An exposed protein strand poses a double chemical problem: its backbone needs hydrogen-bond partners, while its side chains and their neighbors mix charge with hydrocarbon. Here such a strand lay beside a helix in the thialysine N-epsilon-acetyltransferase-like protein of Chrysoperla carnea, the target of a 63-residue minibinder. All structures and binding outcomes below came from computer prediction, and none was measured experimentally.

Target sequence: MDFNNIRIRKAVSNDMIYVAAMIKELAAFENLPDAPQIDHKKLIEDGFESKKPAFKCFVAECLSTNTLVGHAIYFPIYSSWEGRSMFLEDLFVKREYRNHHIGSNLIKAIAKEAFNENCIRIDLHLLSSESPARGFYKKLNAVNLTKNGEGSDWNYVRFRKEAIAKLAE

Starting binder: GPVMNKKEFIAFLDELANDPEISGEYVVILKQGDDEPIFIFDTKGYSLEKKKKLVELIKRAIQ

Here is the predicted structure of the unmutated complex.
């Protein structure tokens, strides 16, 4: 593996076929291979062809092999208590490329944008059953609100598509 | 890591490729208008020839 020639850049629409493959790769590793429901065409439509793109994306590219080795998907959100914020939906670095600053620099790219847009925070969710990511985020000074008791009083609630359709009648 | 414009980054890359005493791990933010790609590369243990090859890869990426 050659880890010493990485470029982190904003994704373009042509990257989405590889980003979609990485999304499936992570889901399969987490024993959720059927969880991803969309393909690269939907990512292109929602992230690049829409007048109001639904997400933003950085990619990590290995220059010597001309392959993508990681990505991050994020989007602006709003806190009615604190204002403009970012949500980090996805952060992935291929296993062979981990521990070479790629993940932290993907987050740094997002943090620079969030800072320049006057965002008050970056929010994310972690799978409760897997701990290695917790150490990674802790080293970057992220605070685990659930462990600190700040999130224990809040429930995560969802209207699924069928409920949305019924309410929209 | 350090933030450089394109001219500064090329000058640094040329210095790296031509001086056998320059070696290290680098994280460089390249300022290109609104675009700020981040380059991560490591030259520890590289011969001068290997450094020149790496520099050419990076130069091609920023053209």
């Amino acid at each position: 593996m050659d880890f010493n020639n990485i470029r982190i850049r904003k994704a373009v629409s042509n990257d989405m076929i590889y980003v979609a493959a990485m999304i499936k790769e992570l889901a399969a590793f987490e024993n959720l291979p059927d969880a991803p429901q969309i393909d690269h065409k939907k990512l292109i439509e929602d992230g690049f062809e829409s007048k109001k793109p639904a997400f933003k994306c950085f990619v990590a590219e290995c220059l010597s092999t001309n392959t993508l080795v990681g990505h991050a998907i994020y989007f602006p959100i709003y806190s009615s208590w604190e204002g403009r914020s970012m949500f980090l939906e996805d952060l992935f670095v291929k296993r062979e490329y981990r521990n070479h600053h790629i993940g932290s620099n993907l987050i740094k790219a997002i943090a620079k944008e969030a800072f320049n847009e006057n965002c008050i925070r970056i929010d994310l969710h972690l799978l409760s059953s897997e701990s290695p990511a917790r150490g990674f985020y802790k080293k970057l000074n992220a605070v685990n609100l659930t462990k600190n008791g700040e999130g224990s009083d809040w429930n995560y609630v969802r209207f699924r598509k069928e409920a949305i359709a019924k309410l929209a009648e | 890591g350090p933030v450089m414009n394109k001219k500064e980054f090329i000058a640094f890359l040329d210095e790296l490729a031509n001086d056998p005493e320059i070696s290290g791990e680098y994280v460089v933010i390249l300022k290109q208008g609104d675009d700020e790609p981040i380059f991560i590369f490591d030259t520890k243990g590289y011969s001068l020839e290997k450094k020149k090859k790496l520099v050419e890869l990076i130069k091609r990426a920023i053209q």

Initially, the binder's second strand paired with the target's, Ile38 hydrogen-bonding through its backbone to target Ile8, and Ile40 to target Asn5 and Ile6. The binder's second helix lay near target Leu63. Each round altered the current lead, at first this starting design.

The opening swap, P37T, left predicted affinity about level. Threonine rested against target Arg7 as proline had, and its hydroxyl found no partner on the target. The current lead stayed.

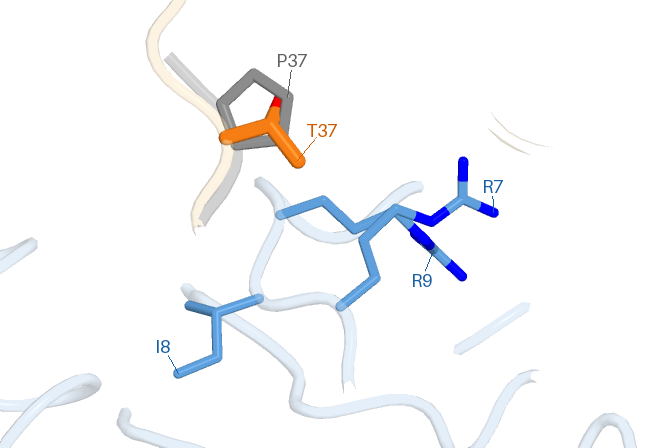
P37T beside target Arg7, Ile8 and Arg9, with the old side chain gray, the new one orange and target residues blue. Throughout, dashed lines are the polar contacts of just the one model drawn; the text goes by what most predictions agree on, which may be fewer bonds.

Round 2 combined V27L, P37W, I40L and A61E, and predicted affinity fell sharply. No reliable pose emerged. Binder Ile40 had nestled against target Ile6, Ile102 and Asn105, so reshaping it may have mattered, but any of the swaps could have contributed.

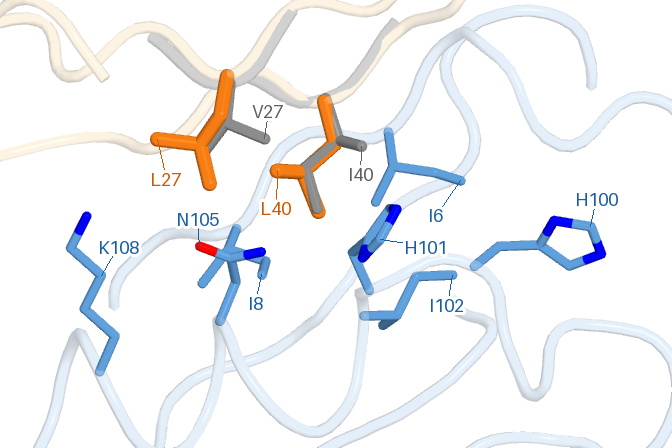
I40L and V27L, laid onto the earlier pose, near target Ile6, Ile102 and Asn105.

With I29W, E36Q, P37N and I38L, round 3 underperformed in silico. Trp29 reached target Ala109 and Lys112, and Asn37 hydrogen-bonded to target Arg7. However, Gln36 gave up the salt bridge to target Lys112, Leu38 shifted from target Ala109 toward Ile8 and Asn105, and binder Ile40 lost target Ile102. No single cause could be separated.

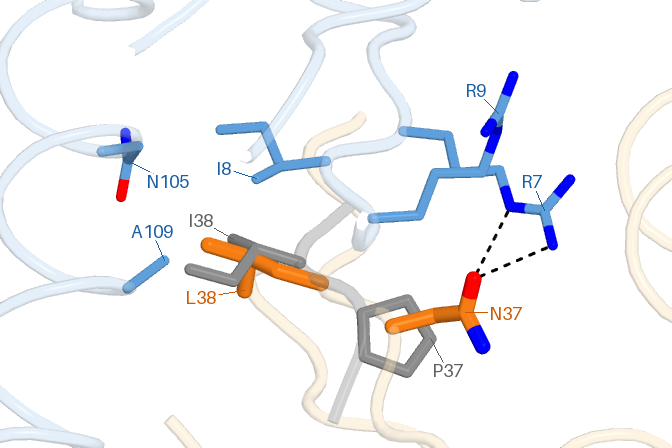
I38L and P37N with target Arg7, Ile8, Asn105 and Ala109.

Round 4, P37Q with F41L, was predicted to strengthen binding. Where proline had only touched target Arg7, the longer, polar Gln37 hydrogen-bonded to it and lay against Arg9. Leu41 settled onto target Asn5, which phenylalanine had merely grazed. Either swap might have helped, and both entered the current lead.

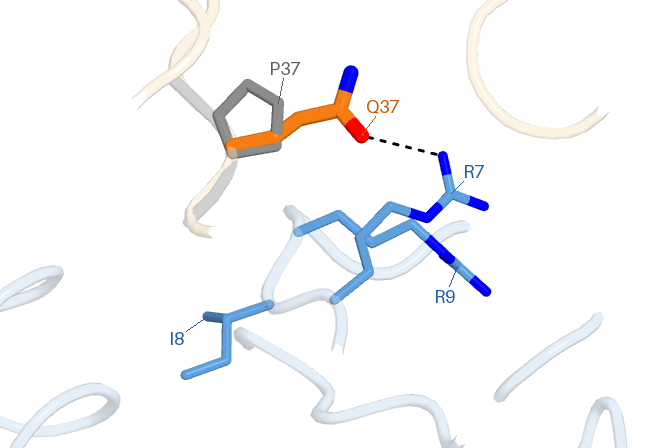
P37Q with target Arg7, Ile8 and Arg9.

In round 5, I58T made little difference to predicted binding. This position in the binder's second helix traded packing on target Leu63 for a hydrogen bond to Asn5, while binder Asp42 and Tyr46 lost theirs to Asn5. Gains and losses apparently canceled, and the swap was not kept.

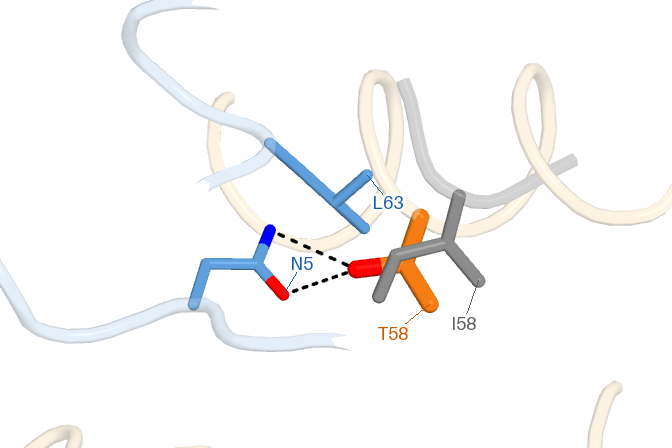
I58T with target Asn5 and Leu63.

Predicted affinity rose in round 6 with E36I. The second strand's salt bridge to target Lys112 gave way to nonpolar contact with the same lysine, and binder Ile38 gained packing on target Ile8 and Lys108. Lysine has a long hydrocarbon stem, and covering it may have been worth more than an exposed ion pair. This became the current lead.

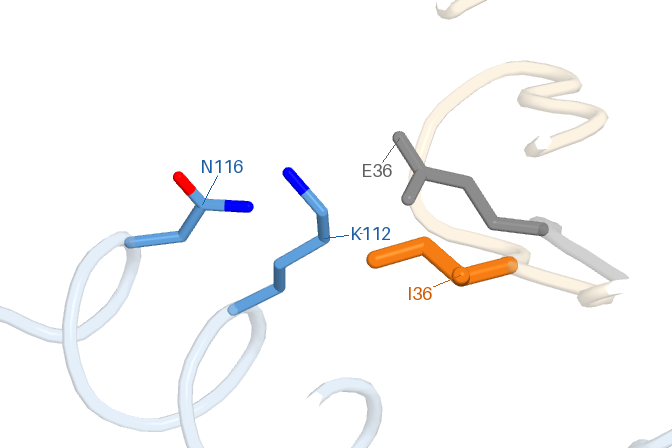
E36I with target Lys112 and Asn116.

Round 7 paired L41F with L57P and was expected to give a weaker binder. The restored Phe41 only brushed target Asn5, and Pro57 made no lasting target contact. Binder Ala61 also lost its hold on target Arg7, perhaps because proline disturbed the helix they shared.

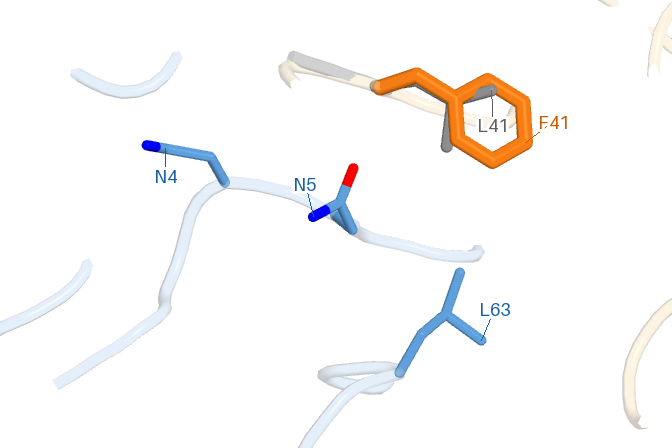
L41F with target Asn4, Asn5 and Leu63.

Round 8 applied I29L, K31E, L41F and L57P, and outperformed the current lead in silico. On the binder's first strand, Leu29 kept isoleucine's contact with target Lys112. Glu31, replacing a lysine that had scarcely reached the target, formed a salt bridge with Lys112 and a hydrogen bond to Asn116. Binder Ile36 spread onto target Ala109 and Glu113, while Phe41 and Pro57 remained marginal.

Since L41F and L57P alone had lowered predicted affinity, the gain pointed to the first-strand pair, plausibly the charge reversal beside a target lysine. All four swaps were carried forward.

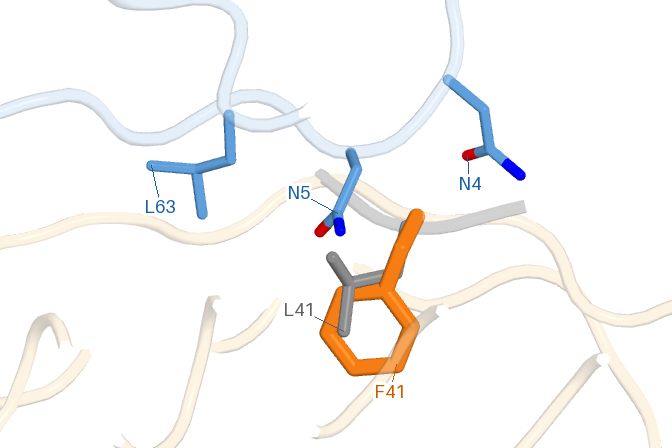
L41F, as modelled in round 8, with target Asn4, Asn5 and Leu63.

F39D, in round 9, was predicted to weaken binding greatly. Phenylalanine had lain against target Arg7. Aspartate kept contact and added a salt bridge, but binder Gln37 lost its hydrogen bond to that arginine, and binder Ile40 lost target Ile102. Complementary charge seemed a poor substitute for a broad aromatic face.

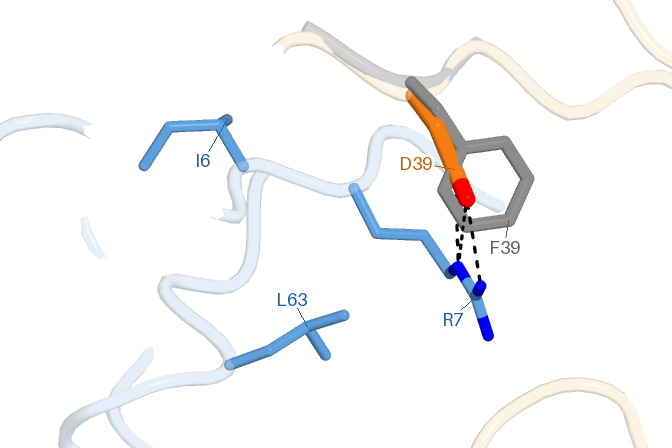
F39D with target Ile6, Arg7 and Leu63.

Round 10 introduced I40Y and Y46Q, and predicted affinity dropped steeply. The complex could not be placed with confidence. Tyrosine may have been too bulky for isoleucine's niche by target Ile6 and Ile102, although the binder's loop residue Tyr46, which had hydrogen-bonded to target Asn4, was replaced too.

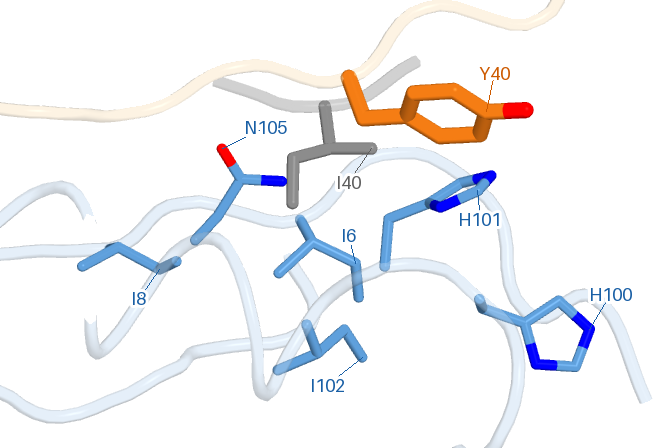
I40Y, laid onto the earlier pose, near target Ile6, Ile102 and Asn105.

The Q37T and Y46M variant of round 11 underperformed in silico. Thr37 touched target Arg7 but lacked glutamine's hydrogen bond and its reach to Arg9. Met46, having no hydroxyl, only skimmed target Asn4. Either polar loss could have accounted for the decline.

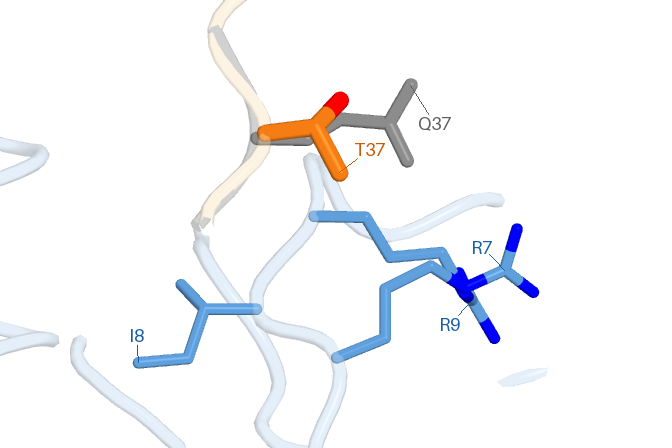
Q37T with target Arg7, Ile8 and Arg9.

Round 12 made the single swap F39V, yielding what was expected to be a far weaker binder. The binder adopted a different pose, with Val39 away from target Arg7 and only loosely near Phe3, Asn4 and Asn5. Valine suits strands, so the missing ring was the likelier explanation.

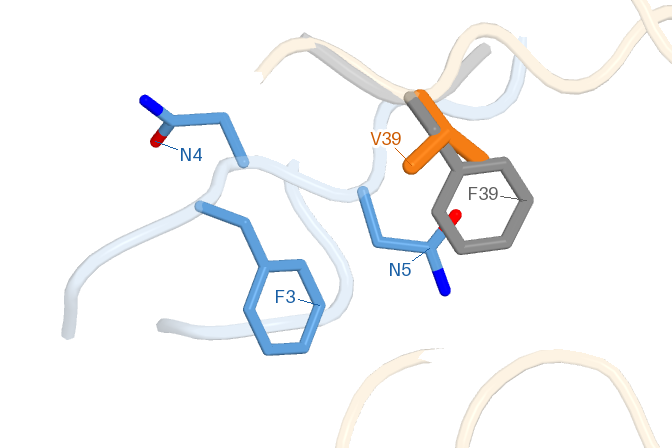
F39V, with the old binder laid onto the new pose, near target Phe3, Asn4 and Asn5.

Predicted affinity fell heavily in round 13, with L29W and F41H. Trp29 extended to target Lys108 as well as Lys112, and His41 met target Asn4. Yet binder Glu31 lost its links to target Lys112 and Asn116, and binder Ile36 left target Ala109. The large indole may have crowded its neighbors, though it was never tested alone.

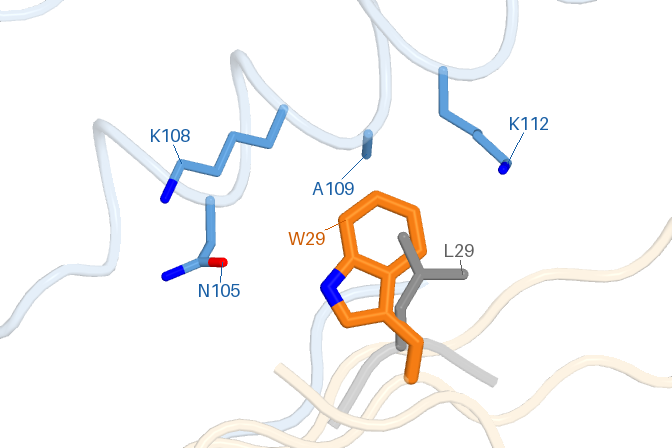
L29W with target Asn105, Lys108, Ala109 and Lys112.

Round 14, I36V with Q37H, underperformed by a wide margin in silico. The shorter Val36 left the target helix and barely reached target Ile8, Arg9, Lys10 and Phe58. His37 lay against both target arginines without glutamine's hydrogen bond. Binder Ile38 and Ile40 also lost helix contacts, suggesting a general loosening.

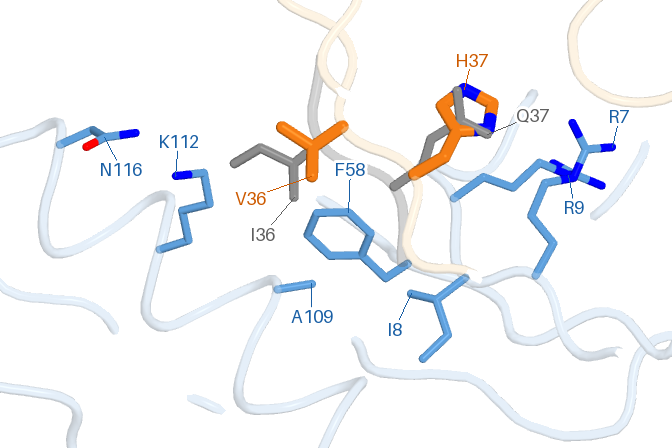
I36V and Q37H with target Arg7, Arg9, Phe58, Ala109 and Lys112.

Together, F39V and I40V were predicted to weaken binding severely in round 15. Val39 hardly touched target Arg7. Val40 preserved the backbone pairing but lost the packing on target Ile6, Ile102 and Asn105. Because F39V alone had already caused a large predicted loss, the cost of I40V remained uncertain.

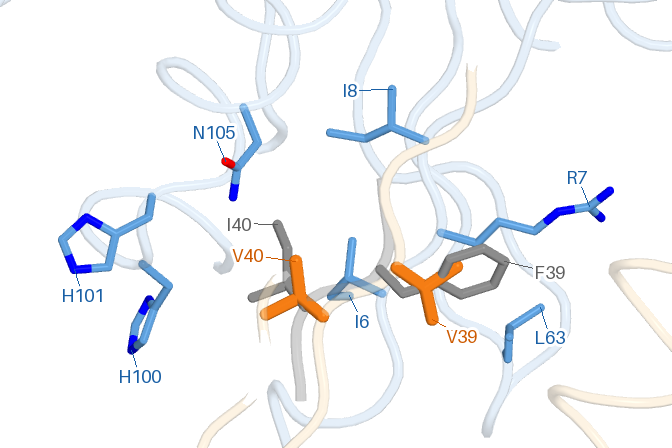
I40V and F39V with target Ile6, Arg7 and Asn105.

Round 16 brought F39L, F41L, D42P and I58M, and predicted affinity plunged. No dependable pose was found, so contacts offered no explanation. The swaps removed the ring beside target Arg7 and put proline, which cannot donate a backbone hydrogen bond, where Asp42's backbone had bonded to target Asn4.

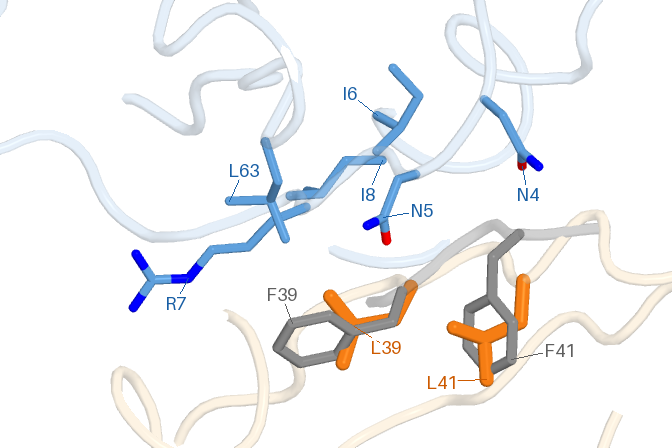
F39L and F41L, laid onto the earlier pose, near target Asn4, Asn5 and Arg7.

The round 8 design stood as the best overall, with a confidently modelled interface and far stronger predicted binding than the start. It carried I29L, K31E, E36I, P37Q and L57P, with position 41 back at phenylalanine.

Final binder: GPVMNKKEFIAFLDELANDPEISGEYVVLLEQGDDIQIFIFDTKGYSLEKKKKLVEPIKRAIQ

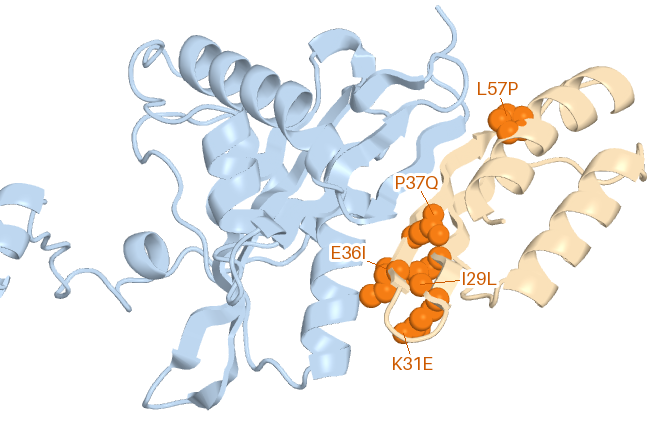
The whole final complex, with the target pale blue, the binder pale orange and side chains that differ from the start as orange spheres.

For this target, the predictions favored a binder strand paired through the backbones of positions 38 and 40, with isoleucines at 36, 38 and 40 facing the target helix. The clearest single-swap evidence supported nonpolar isoleucine over glutamate at 36, and aromatic phenylalanine at 39 against target Arg7. Evidence from combined swaps favored glutamine at 37 for hydrogen bonding to that arginine, a medium-sized aliphatic residue at 29 and an acid at 31 beside target Lys112, and tyrosine at 46 near target Asn4.

The predictions argued against small or acidic residues at binder position 39. Less conclusively, they also disfavored tryptophan at 29, a shorter side chain at 36 and any reshaping of Ile40.